Editing a minibinder against FliJ

Target, the bacterial flagellar protein FliJ: MSKLDELKKRERELLYQLEDNGKEKYRTKELIETFEGYDRASHRYQNDLWEAAYQSRYAGQLEETLLQRNQLKNQILENLSYRMDDLKKEKFRLEGDLDAVYYERRKELEREEEKRHGH

Starting binder, 66 residues: MSLLDGADEAQKKLASTAKEIPAAIDPEIFIEFLKVEDRLAEIVDEVLEEREREERRRRRRRRRRR

In silico complex, binder last:
Amino acid sequence: MSKLDELKKRERELLYQLEDNGKEKYRTKELIETFEGYDRASHRYQNDLWEAAYQSRYAGQLEETLLQRNQLKNQILENLSYRMDDLKKEKFRLEGDLDAVYYERRKELEREEEKRHGH
Amino acid sequence: MSLLDGADEAQKKLASTAKEIPAAIDPEIFIEFLKVEDRLAEIVDEVLEEREREERRRRRRRRRRR
């Protein structure tokens, strides 16, 4: 297998990984938007509930449960943010690897051209 | 549309979407979030039942005064 064939194979692998990275980024972004939409809908519901319950015997229990919910919500959003950052870092690495493959391909083509003209 | 219907549908959508990206969410944190959502739903049911009982008592007191 030639050096050019190896570099072409590596290029295809990197392009596939870049495509997969983009799909994963889209899925993660869609999950963030879905969760934020769910949270907005939930807040309207919680406000109505609090207006109904703030003078009831359930007010303390409700407040504690809403605080726990908010803490877990923030952790979920933080995890999703870290995932987005990781995908961004992966994309930069893959793009750099692809640039290196393009550079090596150019060098190999120049070497092949020199061999033909030396004859 | 009841107070809970919109929240139930949004929660189902969130759970379905989250199953496709398990690496994006720590499963233990998400499970705990769903447990807290269930506990909140229980509190809502108790609050709504208490409001209904108070409405019945108010109607009965008005009839007695007349």

The site spans two helical stretches of FliJ, Arg27 to Ala53 and Tyr58 to Arg83, and the loop between them. The binder presents two helices, joined near its Ile25. All structures and changes in binding come from computation, not experiment.

Each mutant is compared with the baseline, the best design so far, and its edits are discarded unless it becomes the new baseline. Edited residues are the binder's; the partners they touch are always the target's.

Problem: Ala7 grazes target Tyr38, while Ala10 and Gln11 rest against it. What does p.Ala7Met + p.Ala10Leu + p.Gln11Tyr do?

Solution: Predicted binding is essentially unchanged. Leu10 keeps Tyr38, but Met7 and Tyr11 find no lasting partner, so their bulk probably goes unused.

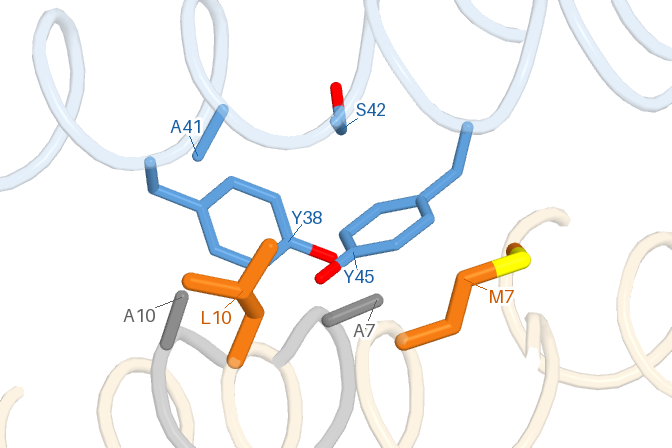
Edits p.Ala10Leu and p.Ala7Met near target Tyr38 and Tyr45, with old side chains gray, new ones orange and target residues blue. The close-ups each come from a single predicted structure, whose polar contacts are dashed; the text counts only contacts that most of the models share.

Problem: Leu14 and Phe33 both contact target Phe35 and Tyr38, Phe33 also meets Arg69, Leu72, Lys73 and Ile76, and Ala18 brushes Leu31. How does p.Leu14Asn + p.Ala18Tyr + p.Phe33Ile fare?

Solution: The calculation disfavors it. Tyr18 reaches Phe35, but Asn14 hardly engages and Ile33 retains only Leu72 and Ile76. The target's aromatic rings probably lose useful nonpolar cover.

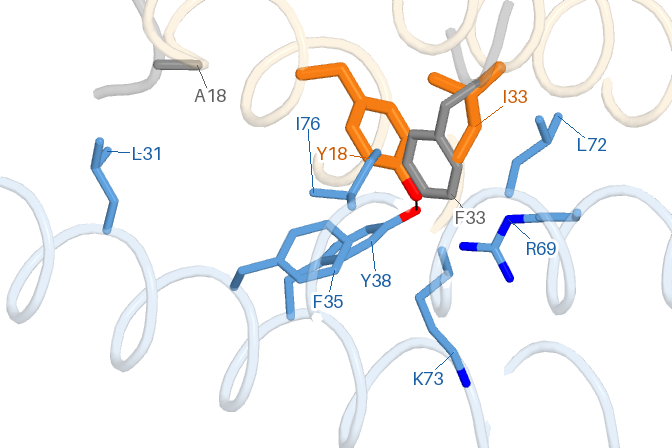
Edits p.Phe33Ile and p.Ala18Tyr near target Phe35, Tyr38 and Leu72.

Problem: Leu14 covers target Phe35 and Tyr38; Val36 meets Gln68, Arg69 and Leu72; Ile43 meets Gln61, Leu62 and Thr65. What follows from p.Leu14Arg + p.Val36Ser + p.Ile43Val?

Solution: It is predicted to weaken binding greatly. No reliable binding pose emerges, so blame is uncertain, though every edit reduces hydrophobic character at the interface.

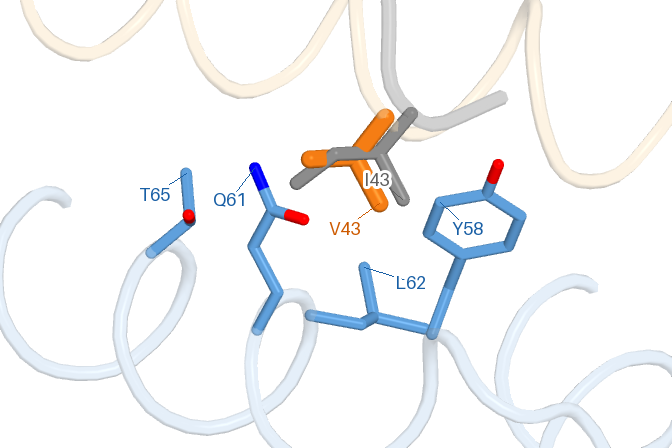
Edit p.Ile43Val beside target Gln61, Leu62 and Thr65.

Problem: Leu3 touches target Tyr45 and Asp48, Ala7 skims Tyr38, Phe33 sits between Phe35 and Leu72, and Glu46 meets Tyr58. What about p.Leu3Val + p.Ala7Leu + p.Phe33Trp + p.Glu46Val?

Solution: The calculation sees little difference. Both valines keep their partners and Leu7 finds Ser42. Trp33 gives up Arg69 and Lys73 but holds Phe35, Tyr38, Leu72 and Ile76, suggesting that another aromatic can serve.

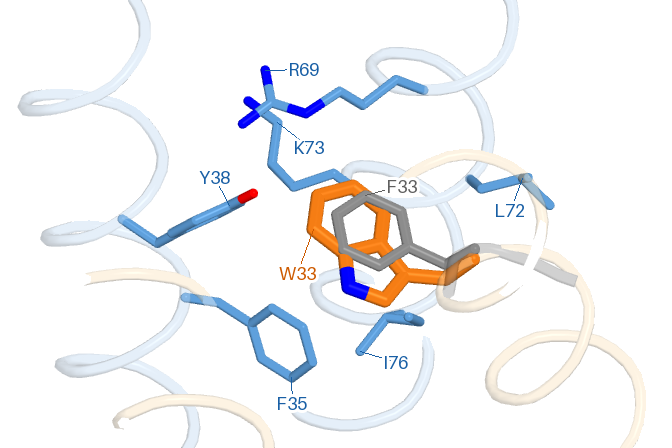
Edit p.Phe33Trp among target Phe35, Tyr38, Leu72 and Ile76.

Problem: Ala7 grazes target Tyr38, Leu14 covers Phe35 and Tyr38, and Ile29 meets Gln75 and Ile76. Glu37 hydrogen-bonds to Tyr38 and salt-bridges Arg69. How does p.Ala7Arg + p.Leu14Phe + p.Ile29Tyr + p.Glu37Asp compare?

Solution: Binding is predicted to weaken. Arg7 gains Tyr45, Tyr29 adds Asn79 and Phe14 keeps its partners. The shorter Asp37 preserves both polar links but packs less. These contacts offer no clear explanation.

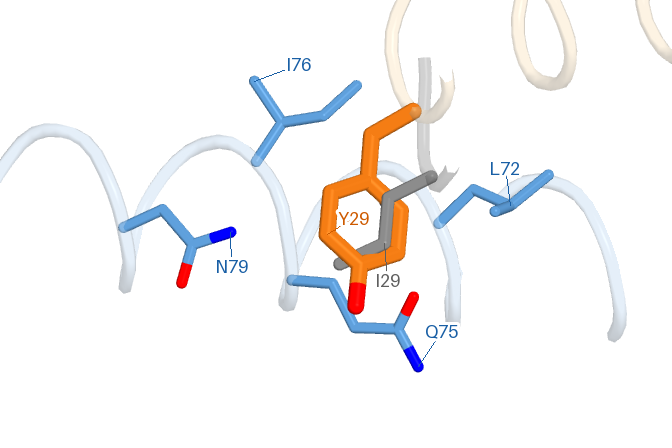
Edit p.Ile29Tyr beside target Gln75, Ile76 and Asn79.

Problem: Lys13 touches target Thr34, Ile21 meets Arg27 and Leu31, and Asp26 brushes Asn79. What does p.Lys13Ala + p.Ile21Val + p.Asp26Val do?

Solution: Predicted binding holds level. Ala13 and Val26 have no stable partners and Val21 only skims its neighbors, so the original contacts may contribute little.

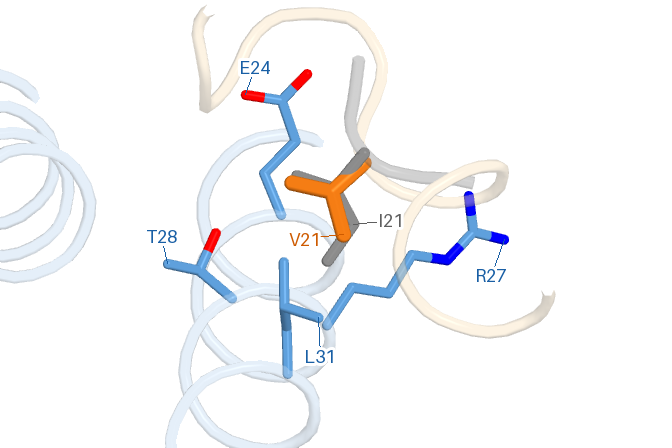
Edit p.Ile21Val near target Arg27 and Leu31.

Problem: Leu4 touches target Tyr45, Gln11 meets Tyr38, Phe30 grazes Ile76, and Glu37 links Tyr38 and Arg69. What happens with p.Leu4Met + p.Gln11Met + p.Phe30Leu + p.Glu37Gln?

Solution: It is neither favored nor disfavored. The methionines keep their partners and Leu30 loses contact. Neutral Gln37 hydrogen-bonds to Tyr38 and Arg69, apparently standing in for the salt bridge.

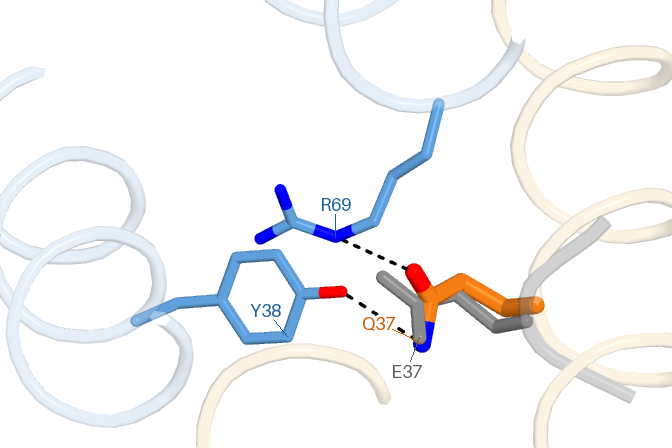
Edit p.Glu37Gln with target Tyr38 and Arg69.

Problem: Leu3 touches target Tyr45 and Asp48, Phe33 and Val36 share Arg69 and Leu72, and Val47 meets Leu49, Ala52, Ala53 and Tyr58. How does p.Leu3His + p.Phe33Val + p.Val36Leu + p.Val47Gln fare?

Solution: The calculation strongly disfavors it and finds no trustworthy pose. Removing the ring at 33 and placing a polar amide in a nonpolar patch at 47 are both plausible causes.

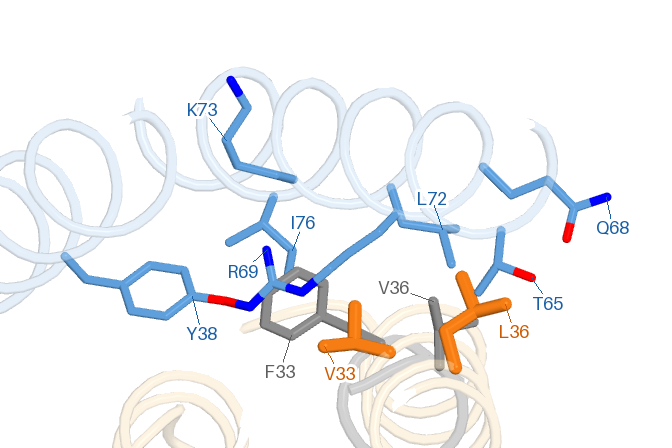
Edits p.Phe33Val and p.Val36Leu near target Tyr38, Arg69 and Leu72.

Problem: Ala10 rests on target Tyr38, Arg39 hydrogen-bonds to Gln68, and Arg51 brushes Ala52. What comes of p.Ala10Val + p.Arg39Glu + p.Arg51Asp?

Solution: No real change is predicted. Val10 adds Ser42 and Tyr45, while Glu39 loses the hydrogen bond and Asp51 lacks a partner. Gains and losses may cancel.

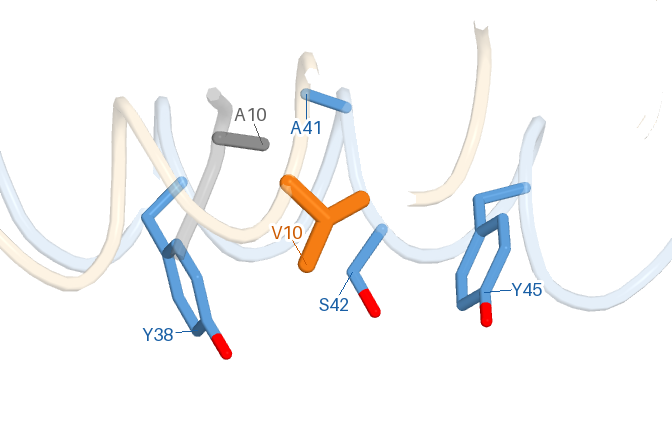
Edit p.Ala10Val near target Tyr38, Ser42 and Tyr45, with the old binder overlaid on the new pose.

Problem: Ala24 skims target Asn79, Leu80 and Arg83; Val36 meets Gln68, Arg69 and Leu72; Leu40 touches Thr65 and Leu66; Glu46 meets Tyr58. What does p.Ala24Ile + p.Val36Arg + p.Leu40Ile + p.Glu46His do?

Solution: It is predicted to strengthen binding and becomes the baseline. Ile24 settles against Leu80 and Arg83, Ile40 adds Arg69, and His46 keeps Tyr58. Arg36 adds Thr65 and a hydrogen bond to Gln68, as its long stem and polar tip allow. Fuller packing probably helps, though no edit can be credited alone.

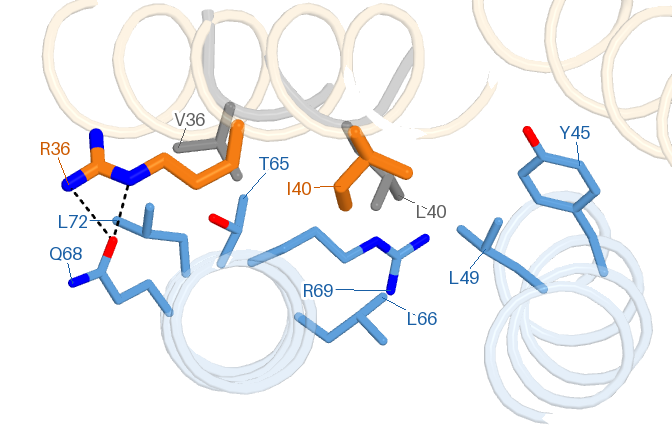
Edits p.Leu40Ile and p.Val36Arg near target Thr65, Gln68 and Arg69.

Problem: Leu14 touches target Tyr38, Glu20 meets Leu31, Ile24 covers Leu80 and Arg83, and Arg36 hydrogen-bonds to Gln68. What about p.Leu14Asp + p.Glu20Gln + p.Ile24Thr + p.Arg36Glu?

Solution: Weaker binding is predicted. Asp14 disengages, Gln20 merely brushes Arg27, Thr24 shifts to Leu31, and Glu36 loses Leu72 and the hydrogen bond. Lost hydrophobic packing is a likely cause.

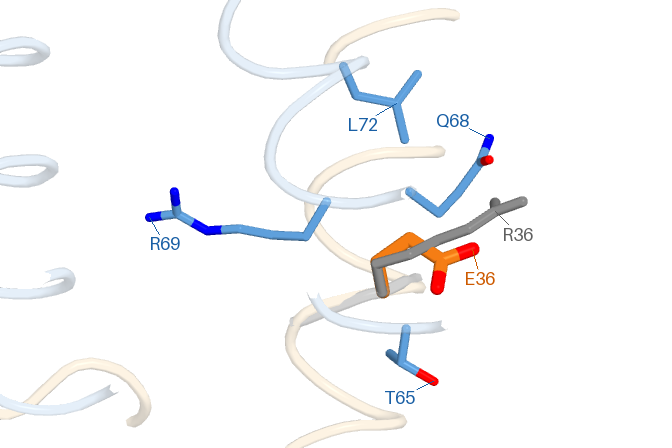
Edit p.Arg36Glu beside target Gln68, Arg69 and Leu72.

Problem: Ala7 has no regular partner, Leu14 touches target Tyr38, Ile24 covers Leu80 and Arg83, and Glu50 skims Ser56 to Tyr58. How does p.Ala7Ser + p.Leu14Phe + p.Ile24Asn + p.Glu50Ala compare?

Solution: This mutant is disfavored by the calculation. Ser7 and Ala50 make little or no contact, Phe14 adds Phe35, and Asn24 loses Leu80. The amide may suit that leucine poorly, or the ring at 14 may disturb nearby packing.

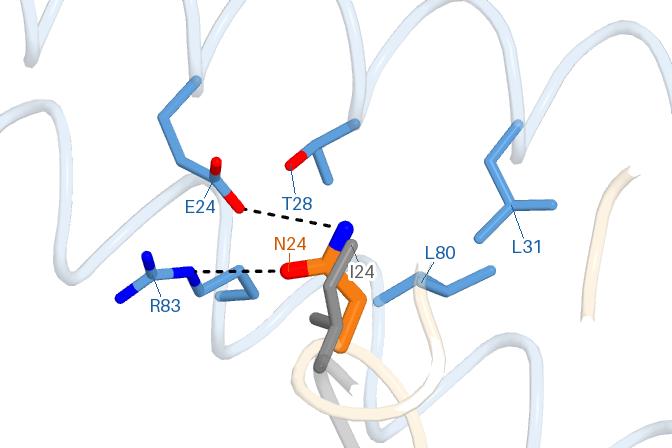
Edit p.Ile24Asn near target Leu80 and Arg83.

Problem: Gly6 lacks a steady partner, Ala10 touches target Tyr38, and Thr17 meets Leu31 and Thr34. What follows from p.Gly6Gln + p.Ala10Leu + p.Thr17Leu?

Solution: The calculation favors it, making it the baseline. Gln6 lies against Tyr45 and hydrogen-bonds to Asp48. Leu10 spans Tyr38, Ala41, Ser42 and Tyr45, and Leu17 covers Thr34, Phe35 and Tyr38. Better coverage of the aromatics probably helps, but Leu10 brought no gain in an earlier combination, so context seems to matter.

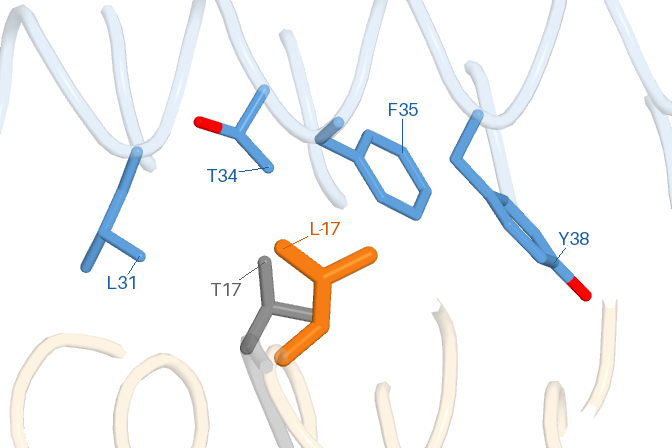
Edit p.Thr17Leu beside target Thr34, Phe35 and Tyr38.

Problem: Gln6 and Ala7 touch target Tyr45, Gln6 also bonds to Asp48, and Ile21 meets Leu31 and Phe35. What does p.Gln6Phe + p.Ala7Tyr + p.Ile21Glu do?

Solution: A large loss of binding is predicted. Both new rings land on Tyr38, and binder Leu10 loses Ala41, Ser42 and Tyr45, suggesting a displaced helix. Glu21 trades hydrophobic packing for likely repulsion from target Glu24.

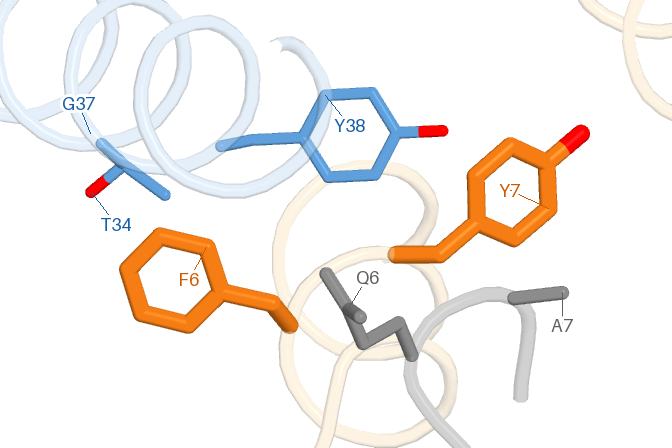
Edits p.Gln6Phe and p.Ala7Tyr near target Thr34 and Tyr38, with the old binder overlaid on the new pose.

Problem: Leu10 and Phe33 share target Tyr38, Ile21 meets Leu31 and Phe35, and Arg39 hydrogen-bonds to Gln61. How does p.Leu10Lys + p.Ile21Val + p.Phe33Lys + p.Arg39Asn fare?

Solution: It is heavily disfavored, with no dependable pose. The lysines probably bring charge into nonpolar packing, and Lys33 would also face the positive target residues Arg69 and Lys73.

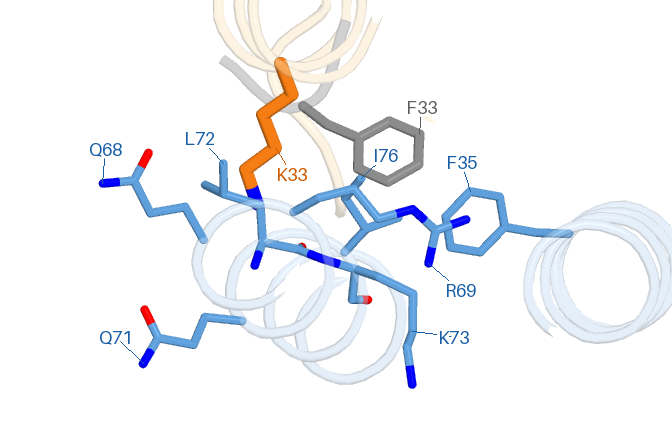
Edit p.Phe33Lys near target Phe35, Arg69 and Lys73, with the mutant overlaid on the baseline's pose.

Problem: Glu20 salt-bridges target Arg27, Ile21 meets Leu31 and Phe35, Arg36 bonds to Gln68, and Arg51 touches Ala52. What about p.Glu20Pro + p.Ile21Leu + p.Arg36Val + p.Arg51Leu?

Solution: Predicted binding barely moves. Pro20 and Val36 lose those polar links and Leu51 only grazes Ala52, but Leu21 adds Ile76 and Leu80, perhaps compensating.

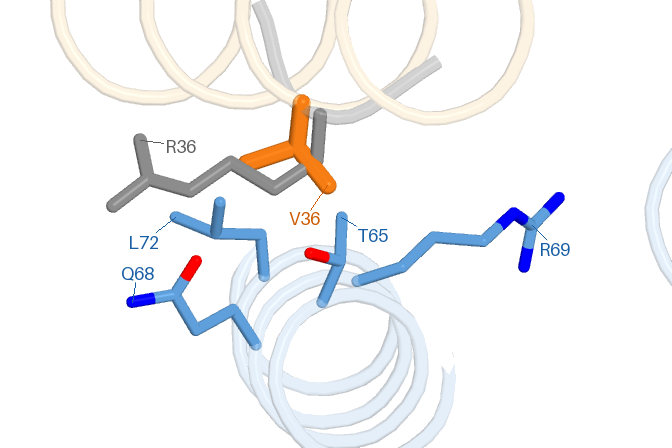
Edit p.Arg36Val beside target Gln68, Arg69 and Leu72.

Problem: Ile21 meets target Leu31 and Phe35, Ile29 skims Ile76, Arg36 stretches from Thr65 to Leu72, and Ile40 touches Tyr45, Thr65, Leu66 and Arg69. What happens with p.Ile21Leu + p.Ile29Val + p.Arg36Ser + p.Ile40Phe?

Solution: It is predicted to weaken binding. Leu21 swaps Phe35 for Ile76 and Leu80, while Val29 and Ser36 hardly engage. Phe40 adds Leu49 and Leu62, yet its bulk may crowd the interface, where binder Phe33 loses target Arg69.

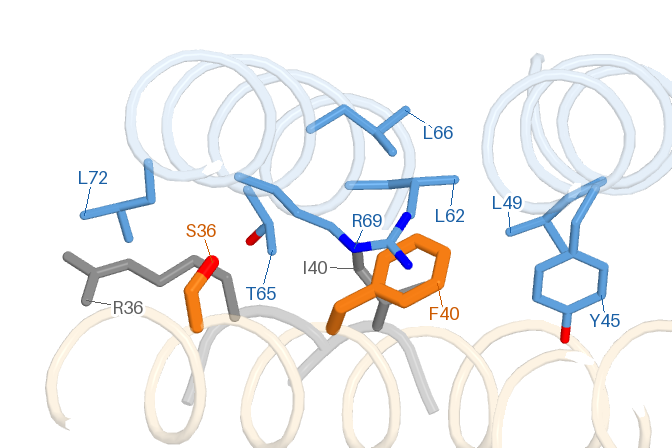
Edits p.Ile40Phe and p.Arg36Ser near target Leu49, Leu62 and Arg69.

Problem: Ala7 touches target Tyr45, Leu14 meets Tyr38, and Glu37 links Tyr38 and Arg69. How does p.Ala7Phe + p.Leu14Tyr + p.Glu37Ala compare?

Solution: The calculation disfavors it. Phe7 moves to Leu49 and Tyr14 adds Phe35, but Ala37 cannot make either polar link, and binder Gln6 loses its bond to Asp48. The extra rings apparently fail to compensate.

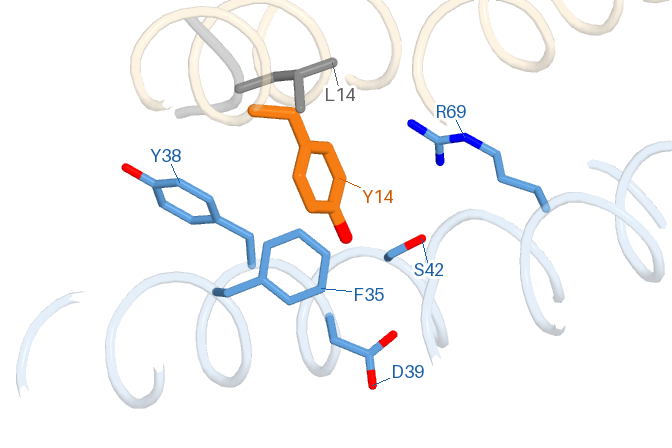
Edit p.Leu14Tyr near target Phe35, Tyr38 and Arg69.

Problem: Gln6 hydrogen-bonds to target Asp48 and Arg36 to Gln68, Ile21 meets Leu31 and Phe35, and Glu50 skims Ser56 to Tyr58. What does p.Gln6Met + p.Ile21Leu + p.Arg36Ala + p.Glu50Leu do?

Solution: Predicted binding stays about the same. Ala36 keeps only Arg69 and Leu21 shifts to Leu80. Met6 lies against Arg44, Tyr45 and Asp48, and Leu50 against Arg57 and Tyr58, possibly offsetting the lost hydrogen bonds.

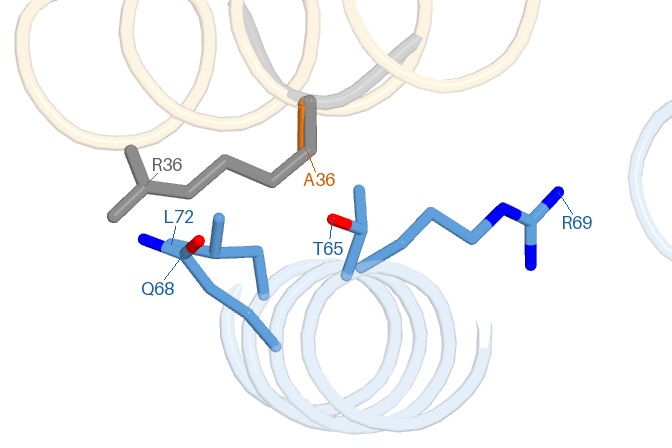
Edit p.Arg36Ala near target Gln68, Arg69 and Leu72.

The best design overall carries p.Gly6Gln + p.Ala10Leu + p.Thr17Leu + p.Ala24Ile + p.Val36Arg + p.Leu40Ile + p.Glu46His. It is predicted to bind far better than the start, with a confidently modelled interface.

Final binder: MSLLDQADELQKKLASLAKEIPAIIDPEIFIEFLKREDRIAEIVDHVLEEREREERRRRRRRRRRR

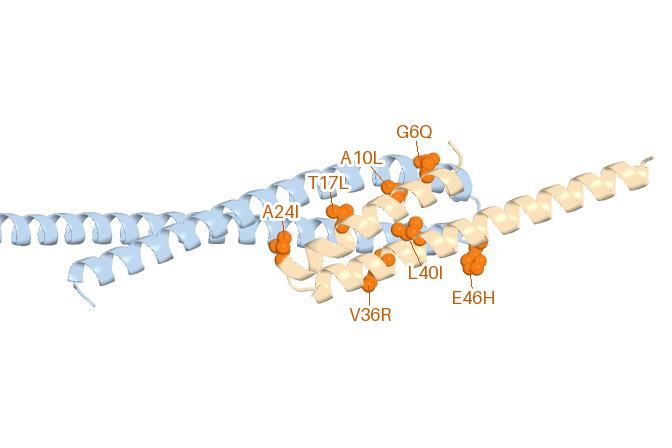
The final complex, with the target pale blue, the binder pale orange and changed side chains as orange spheres.

Since edits come in groups, the lessons for single positions are inferences. The predictions favor hydrophobic cover for target Phe35, Tyr38 and Tyr45: leucines at binder positions 10, 14 and 17, and an aromatic at 33 that also reaches target Leu72 and Ile76. They favor aliphatic side chains at binder 21 and 24, near target Leu31 and Leu80, and at 40, 43 and 47, along target Leu66, Leu62 and Leu49.

Binder position 37 appears to need a side chain that bonds to target Tyr38 and Arg69, preferably Glu or Gln. Binder Gln6 and Arg36 add hydrogen bonds but are replaceable in some combinations. The predictions argue against charge at binder positions 10, 14, 21 and 33, polar residues at 24, and aromatic bulk at 7, 14 and 40, even where that bulk adds contacts.